Biochemist: The target is a Streptosporangiales protein containing a small heat shock protein (SHSP) domain, and the binder is an antibody Fv.

The target sequence is: MNLVERSQGRFLFPELLELLESPVFGFRPFGQVIRVEDFVADGRYVLRAELPGIDPDKDLEVTVGHGVLHIRAEKAREVKDAKEPRRSEIAYGAFSRSVTLPPTAETEDVTAAYKDGVLEITVGLKEEHAAEGRRVLVRH

The starting design is: VH: QVQLVQSGAEVKKPGASVKVSCKASGYTFTDYSLHWVRQAPGQGLEWMGRIDPEDGDTKYAPRLQDRVTMTRDTSTSTVYMELSSLRSEDTAVYYCARFENQSLSYWGQGTTVTVSS VL: DVVMTQSPLSLPVTLGQPASISCKSSQSYGEDMILVPLNWFQQRPGQSPRRLIYWASKRASGVPDRFSGSGSGTDFTLKISRVEAEDVGVYYCMQVRNGLLTFGQGTRLEIK

Predicted starting complex, target first:
Amino acid sequence: MNLVERSQGRFLFPELLELLESPVFGFRPFGQVIRVEDFVADGRYVLRAELPGIDPDKDLEVTVGHGVLHIRAEKAREVKDAKEPRRSEIAYGAFSRSVTLPPTAETEDVTAAYKDGVLEITVGLKEEHAAEGRRVLVRH
Amino acid sequence: QVQLVQSGAEVKKPGASVKVSCKASGYTFTDYSLHWVRQAPGQGLEWMGRIDPEDGDTKYAPRLQDRVTMTRDTSTSTVYMELSSLRSEDTAVYYCARFENQSLSYWGQGTTVTVSS
Amino acid sequence: DVVMTQSPLSLPVTLGQPASISCKSSQSYGEDMILVPLNWFQQRPGQSPRRLIYWASKRASGVPDRFSGSGSGTDFTLKISRVEAEDVGVYYCMQVRNGLLTFGQGTRLEIK
């Protein structure tokens, strides 16, 4: 189905429109994707995010909700003294990434550092319980 | 509008237990943990612990771990803090507070618990 | 165990003058840390505590811009640029580490 035949930017295919209106897509990614890596070290979950050229005091937002870590950042092109580039491969504007945390994450134990263009987010992990099956209640 | 409304003042004898309630409104109850903080007369704030209302997970201050129990009722959007084996030094105002952004964003009005012979 | 030490414990200030309250942590968050779970609360006489600052420097909604927070590592500061009569009360710093919350002792701000 051709979008040009239907309207100039009003609708996508009907099936895609249904997906865009669904609750699952209510938290769509905003902006360009942030490259990440993660690991567990010293009983903590560590996420490293590649975010060169931002001001972490002004251009960065980190939130946690429902076991998901959200990173949003803005990378502005400096306008003062800027010259017209002959070529540009630098991505500017909004960047975002959402990462599902391990189920053992202690979301009330979050810190972050920023160095050399890398944001490093550390999230504590809950102590594992040998009796995790005991939390399941039998219903009658 | 976020509100945390706590139960009324209590007077208890040493060795008894007290159960203080905190009813949340104005937000999705299961989205934020609720923390308990107490303040003895003329003293500072002491963190007691928290409960995640989504799954009932708790974490307590090590000093109180043996005497404090926190529970919740999602049908009434209410958390409870129970402190057992009360002593006179447990006389305090008890606050519930909502945890957000590694901070306590909203506080209840406080519940005075007096433990006296 | 983290210890949060406030100074001064009593702070008399003339109306309209600046005030500064220090909070020192026994454990450092590191030089490169940009999201530090360090908080400031105000407790007016007879009232519940109220959040002023979170993330060391972020002002909470509804808090006047005369309040500001700063610091890193172990040393954090709450500043009031121009003290008003309504600022009387006790100010607490609080940190979060390993899912545990620790308050400073409090600083009582009074008008001279």

What is the site like?

Structural biologist: It includes target strand residues Leu60, Val62 and Val110 through Lys115, with loops supplying Pro56, Asp57, His66 and the acidic stretch from Glu106 to Asp109. All structures and outcomes here are computed predictions, not measurements. HC and LC mark the binder's heavy and light chains, each numbered sequentially, and residues without a chain label are the target's.

Biochemist: What comes of HC glutamate 54 to serine, HC phenylalanine 99 to arginine and LC glycine 99 to histidine?

Structural biologist: Predicted binding is reduced, so the start remains the running best. Originally HC Phe99 rests against Glu108, HC Glu54 grazes His66, and LC Gly99 grazes Glu108 and Asp109. The new design cannot be placed reliably, and no single replacement can be blamed.

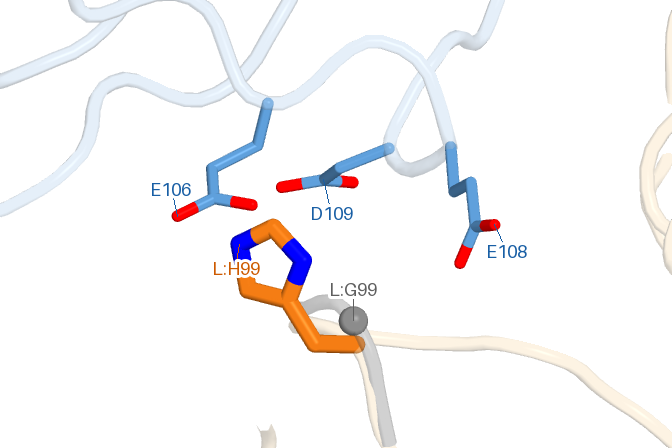
LC glycine 99 to histidine, with the old residue gray, the new one orange, and target Glu106, Glu108 and Asp109 blue. Only one of the repeated predictions is pictured each time, with dashes for its possible hydrogen bonds; the text follows the consensus of the predictions, so the two can differ.

Biochemist: And HC phenylalanine 99 to valine with LC glycine 99 to proline?

Structural biologist: The pair is predicted to be harmful and is dropped. Valine may cover Glu108 less well, or proline may constrain the LC loop, but there is no dependable structure to decide.

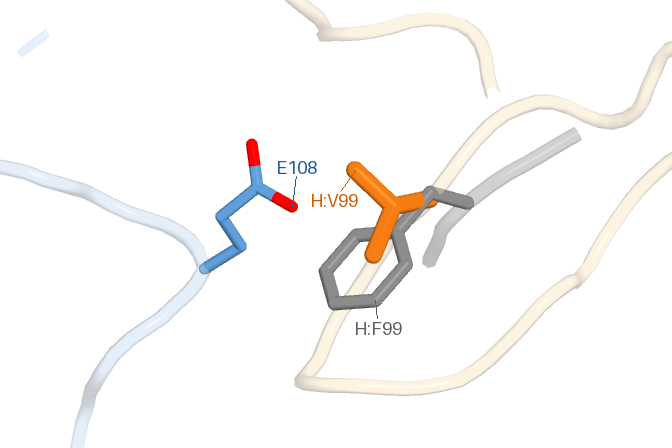
HC phenylalanine 99 to valine, with target Glu108.

Biochemist: What about LC methionine 33 to valine?

Structural biologist: Predicted binding is improved, making this the running best. Methionine lies against Thr111, Ala112 and Ala113, which valine only brushes, so contacts don't explain the gain. Perhaps branched valine favors the extended backbone with which this loop pairs with the target strand.

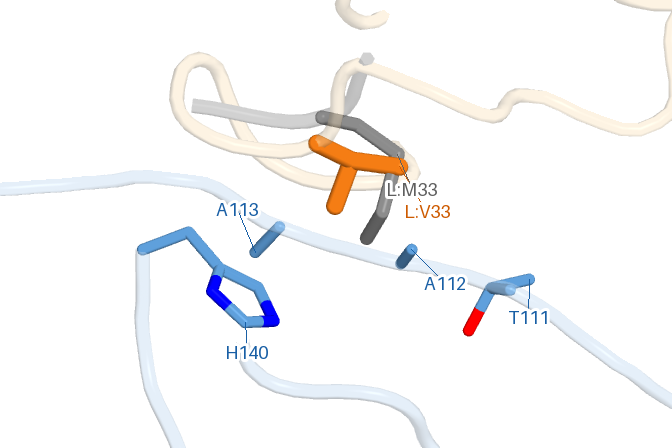
LC methionine 33 to valine, with target Thr111, Ala112 and Ala113.

Biochemist: And LC lysine 58 to asparagine?

Structural biologist: It is predicted to be harmful, so lysine stays. Lysine lightly touches Asp57 and Leu60, while the shorter, neutral asparagine makes no lasting contact. Reach and attraction to Asp57 may both matter.

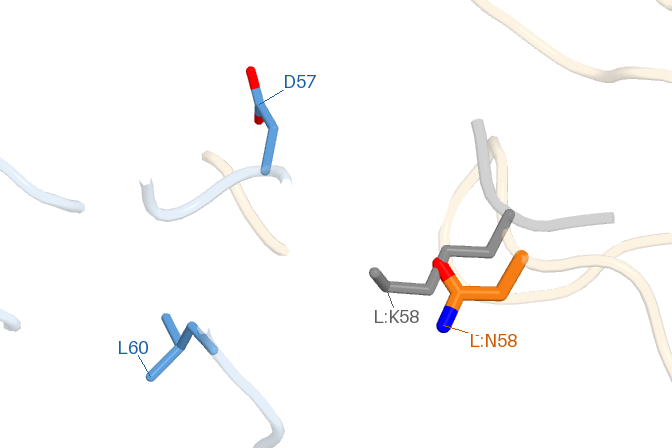
LC lysine 58 to asparagine, with target Asp57 and Leu60.

Biochemist: How does LC glycine 30 to tyrosine fare?

Structural biologist: Predicted binding is greatly reduced, and glycine stays. It has no stable target contact, and the tyrosine design has no reliable placement. The loop may need glycine's small size or backbone freedom.

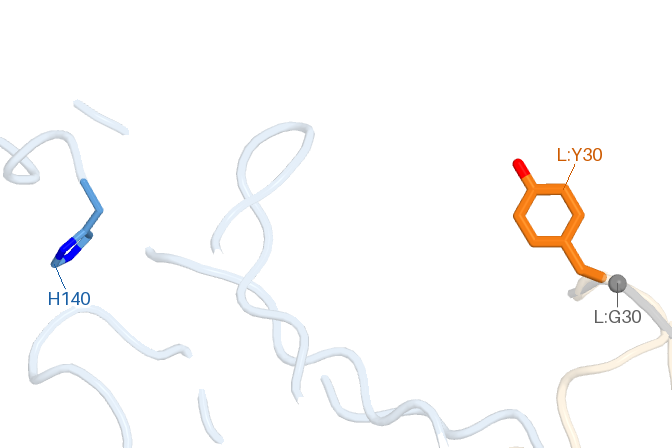
LC glycine 30 to tyrosine, with target His140.

Biochemist: What about LC isoleucine 34 to valine?

Structural biologist: This is predicted to be helpful and is carried forward. Valine gives up packing against Ala112 but keeps the backbone hydrogen bond to it, and still nestles against Pro56, Ala113 and Tyr114. LC Leu35 now meets Leu60, and LC Trp55 meets Val110, suggesting that the smaller side chain lets its neighbors settle closer.

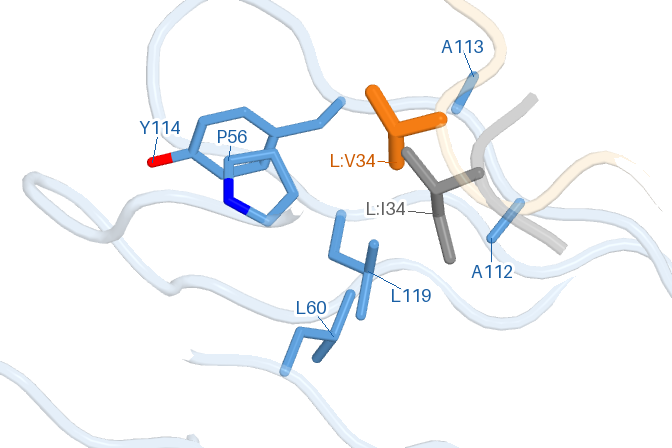
LC isoleucine 34 to valine, with target Pro56, Leu60 and Ala112 through Tyr114.

Biochemist: And HC serine 33 to histidine with LC asparagine 98 to lysine?

Structural biologist: Predicted binding is improved, and both join the running best. HC His33 keeps the hydrogen bond to Glu108, LC Lys98 keeps the backbone bond to Asp109, and each adds packing against its partner. LC Gly99 and LC Lys58 gain bonds to the backbones of Glu108 and Leu60, respectively. However, HC Arg50 trades its Glu108 salt bridge for packing, and HC Gln102 loses a bond to Asp109. The acidic loop may be better enclosed, though neither replacement can take sole credit.

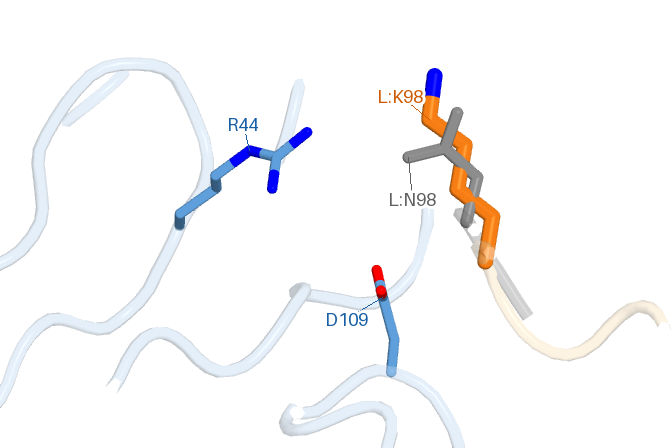
LC asparagine 98 to lysine, with target Arg44 and Asp109.

Biochemist: What follows from HC aspartate 31 to asparagine with HC arginine 50 to lysine?

Structural biologist: Together they are predicted to be harmful, and neither is kept. Asparagine preserves the hydrogen bond and packing with His66. Lysine retains the Glu106 salt bridge and even adds one to Glu108, so the contacts leave this loss unexplained.

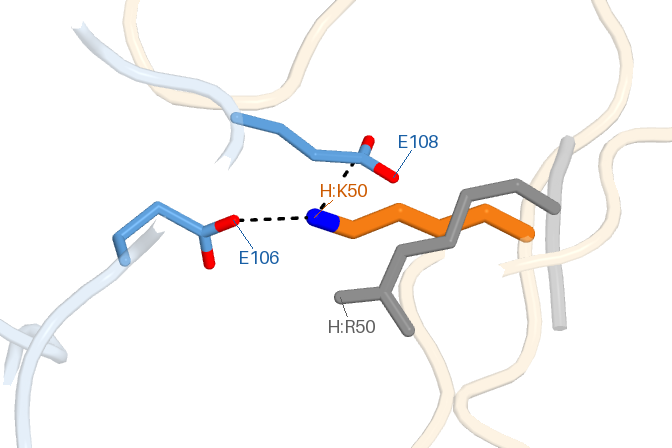
HC arginine 50 to lysine, with target Glu106 and Glu108.

Biochemist: And LC proline 37 to valine?

Structural biologist: Predicted binding is sharply reduced, so proline stays. Its ring sits against Thr111, whereas valine only skims Val110. LC Trp55 also loses Val110, and HC Asp57 approaches the like-charged Glu106. Proline's rigidity probably helps align the surrounding interface.

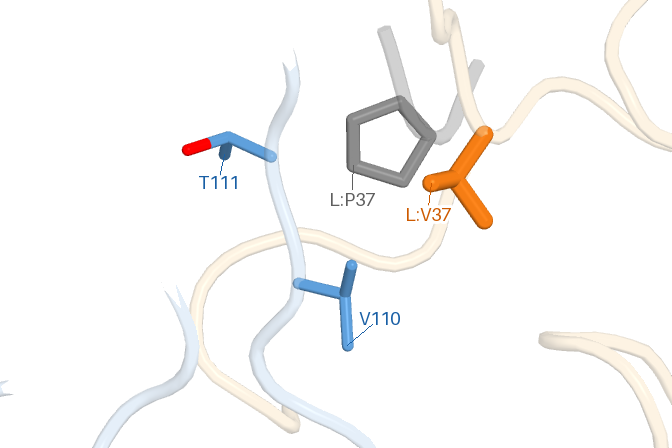
LC proline 37 to valine, with target Val110 and Thr111.

Biochemist: What about LC glutamate 31 to proline, LC valine 33 to tryptophan and LC serine 57 to arginine?

Structural biologist: The combination is predicted to be helpful and becomes the running best. LC Trp33 presses against Ala112 and Ala113, which valine only brushes, and LC Arg57 turns a glancing contact with Asp57 into a salt bridge. Neither residue at LC position 31 holds the target, though proline might stiffen the loop. These gains seem to outweigh losses elsewhere, including the salt bridge from HC Arg50 to Glu106, but their shares cannot be separated.

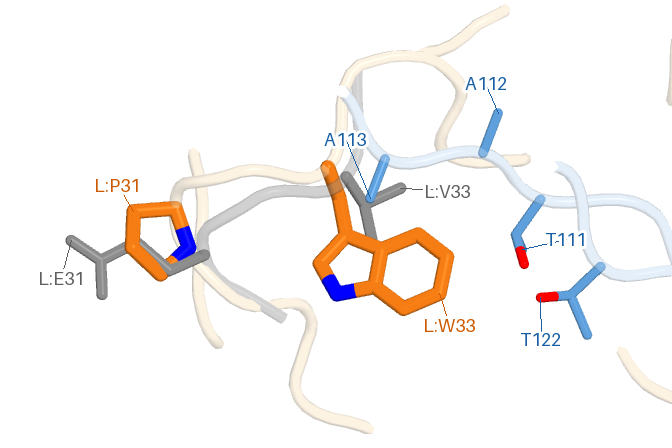
LC valine 33 to tryptophan and LC glutamate 31 to proline, with target Thr111, Ala112 and Ala113.

Biochemist: How does HC histidine 33 to tyrosine fare?

Structural biologist: It is predicted to be very harmful, and histidine stays. Tyrosine still leans on Glu108 but loses the hydrogen bond. HC His35 loses its bond to Glu108 too, as does HC Gln102 to Val110, although HC Arg50 regains its Glu108 salt bridge. The larger ring probably disrupts a closely fitted polar network.

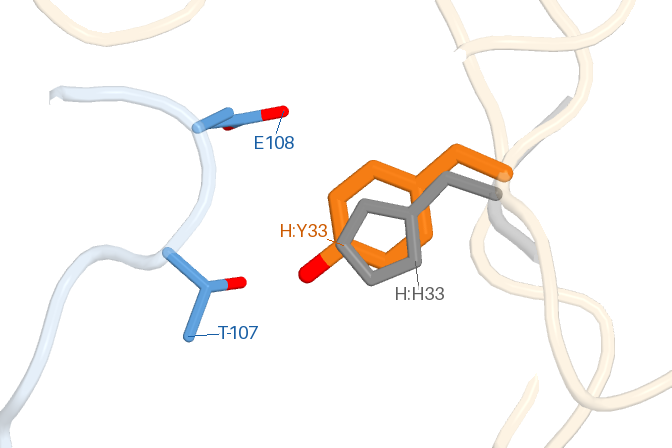
HC histidine 33 to tyrosine, with target Thr107 and Glu108.

Biochemist: And LC tryptophan 33 to methionine with LC valine 34 to isoleucine?

Structural biologist: Predicted binding is reduced, so the running best stands. These starting residues keep the strand contacts, and methionine adds Thr111, so contacts offer no clear reason. The result does agree with the earlier single replacements, where each ranks below valine.

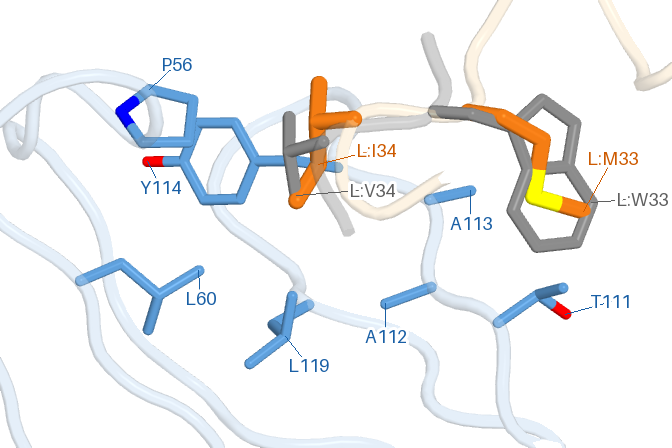
LC tryptophan 33 to methionine and LC valine 34 to isoleucine, with target Pro56 and Thr111 through Tyr114.

Biochemist: What about LC tryptophan 55 to glycine?

Structural biologist: It is predicted to be harmful and is not kept. Removing the ring ends its packing against Val110, the binder shifts, and HC Gln102 loses contacts with Glu108 and Asp109. The tryptophan may act as a hydrophobic brace.

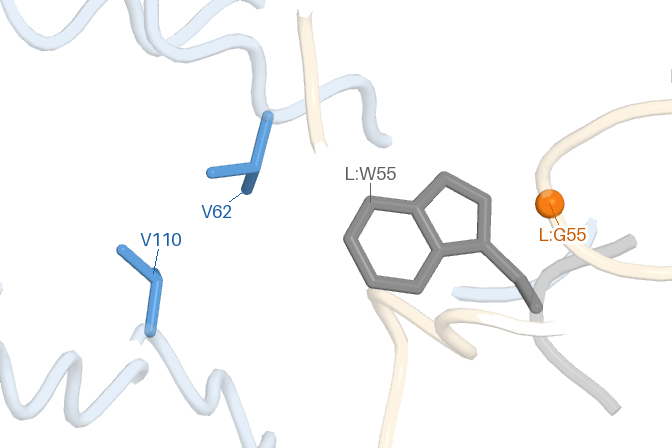
LC tryptophan 55 to glycine, with target Val62 and Val110.

Biochemist: And LC tryptophan 33 to tyrosine, LC valine 34 to isoleucine and LC leucine 35 to asparagine?

Structural biologist: Predicted binding is greatly reduced, and all are discarded. In the running best these positions line the target strand, with LC Leu35 against Val62 and Ala112. Polar asparagine may suit that hydrophobic patch poorly, but it is not tried alone, and no trustworthy structure emerges.

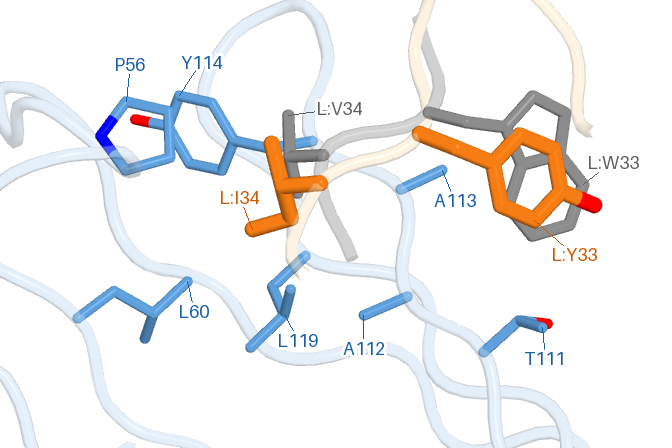
LC tryptophan 33 to tyrosine and LC valine 34 to isoleucine, with target Pro56 and Thr111 through Tyr114.

Biochemist: What comes of HC histidine 33 to serine, HC leucine 34 to methionine and LC arginine 57 to serine?

Structural biologist: They are predicted to be very harmful together and are dropped. HC Ser33 keeps the hydrogen bond to Glu108 but loses the packing, and LC Ser57 forfeits the Asp57 salt bridge. Both losses plausibly contribute. Neither residue at HC position 34 engages the target, so any effect there is probably indirect.

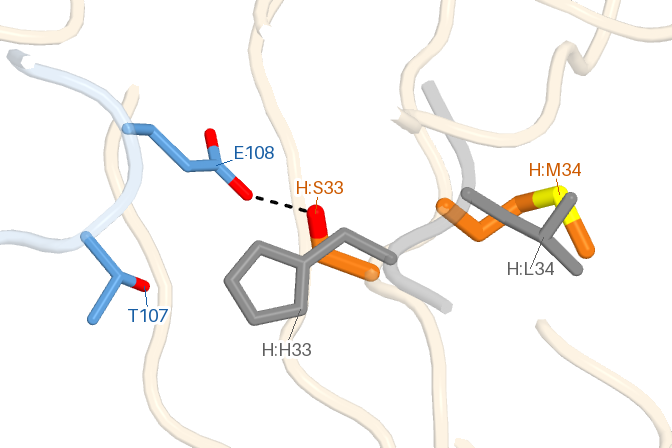
HC histidine 33 to serine and HC leucine 34 to methionine, with target Thr107 and Glu108.

Biochemist: Which design is best overall?

Structural biologist: The one carrying HC His33 with LC Pro31, LC Trp33, LC Val34, LC Arg57 and LC Lys98. Its predicted binding is greatly improved over the start, and its interface is modelled with confidence.

Its sequence is: VH: QVQLVQSGAEVKKPGASVKVSCKASGYTFTDYHLHWVRQAPGQGLEWMGRIDPEDGDTKYAPRLQDRVTMTRDTSTSTVYMELSSLRSEDTAVYYCARFENQSLSYWGQGTTVTVSS VL: DVVMTQSPLSLPVTLGQPASISCKSSQSYGPDWVLVPLNWFQQRPGQSPRRLIYWARKRASGVPDRFSGSGSGTDFTLKISRVEAEDVGVYYCMQVRKGLLTFGQGTRLEIK

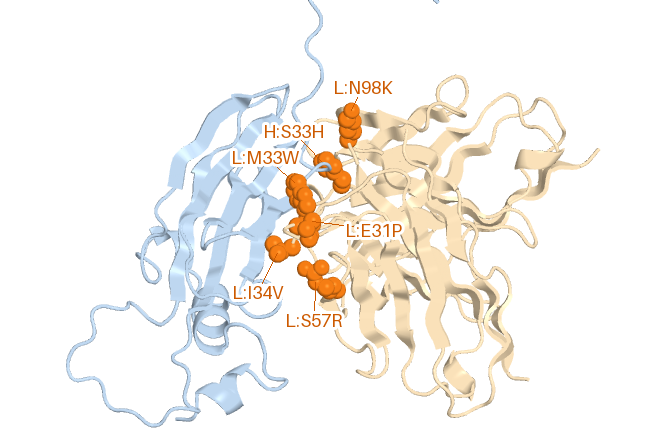
The whole final complex, with the target pale blue, the binder pale orange, and side chains that differ from the start as orange spheres.

Biochemist: So what does this target want from a binder?

Structural biologist: Along the strand, the predictions favor backbone pairing with Ala112 and Tyr114, supported by hydrophobic side chains: compact LC Val34, LC Leu35, rigid LC Pro37 and bulky LC Trp55. LC position 33 prefers valine to methionine, and tryptophan does well in combination. At the edges, they favor acidic LC Asp32 beside Lys115, and long, basic LC Arg57 and LC Lys58 near Asp57 and the Leu60 backbone.

Around Glu108, they favor hydrogen bond donors at HC His33, HC His35 and HC Gln102, with aromatic HC Phe99 alongside and LC Lys98 by Asp109. They argue most clearly against tyrosine at HC position 33 or LC position 30 and valine at LC position 37, and also against shortening LC Trp55 or LC Lys58. Replacing HC Phe99, LC Gly99 or LC Leu35 looks risky too, though that evidence comes only from combined replacements.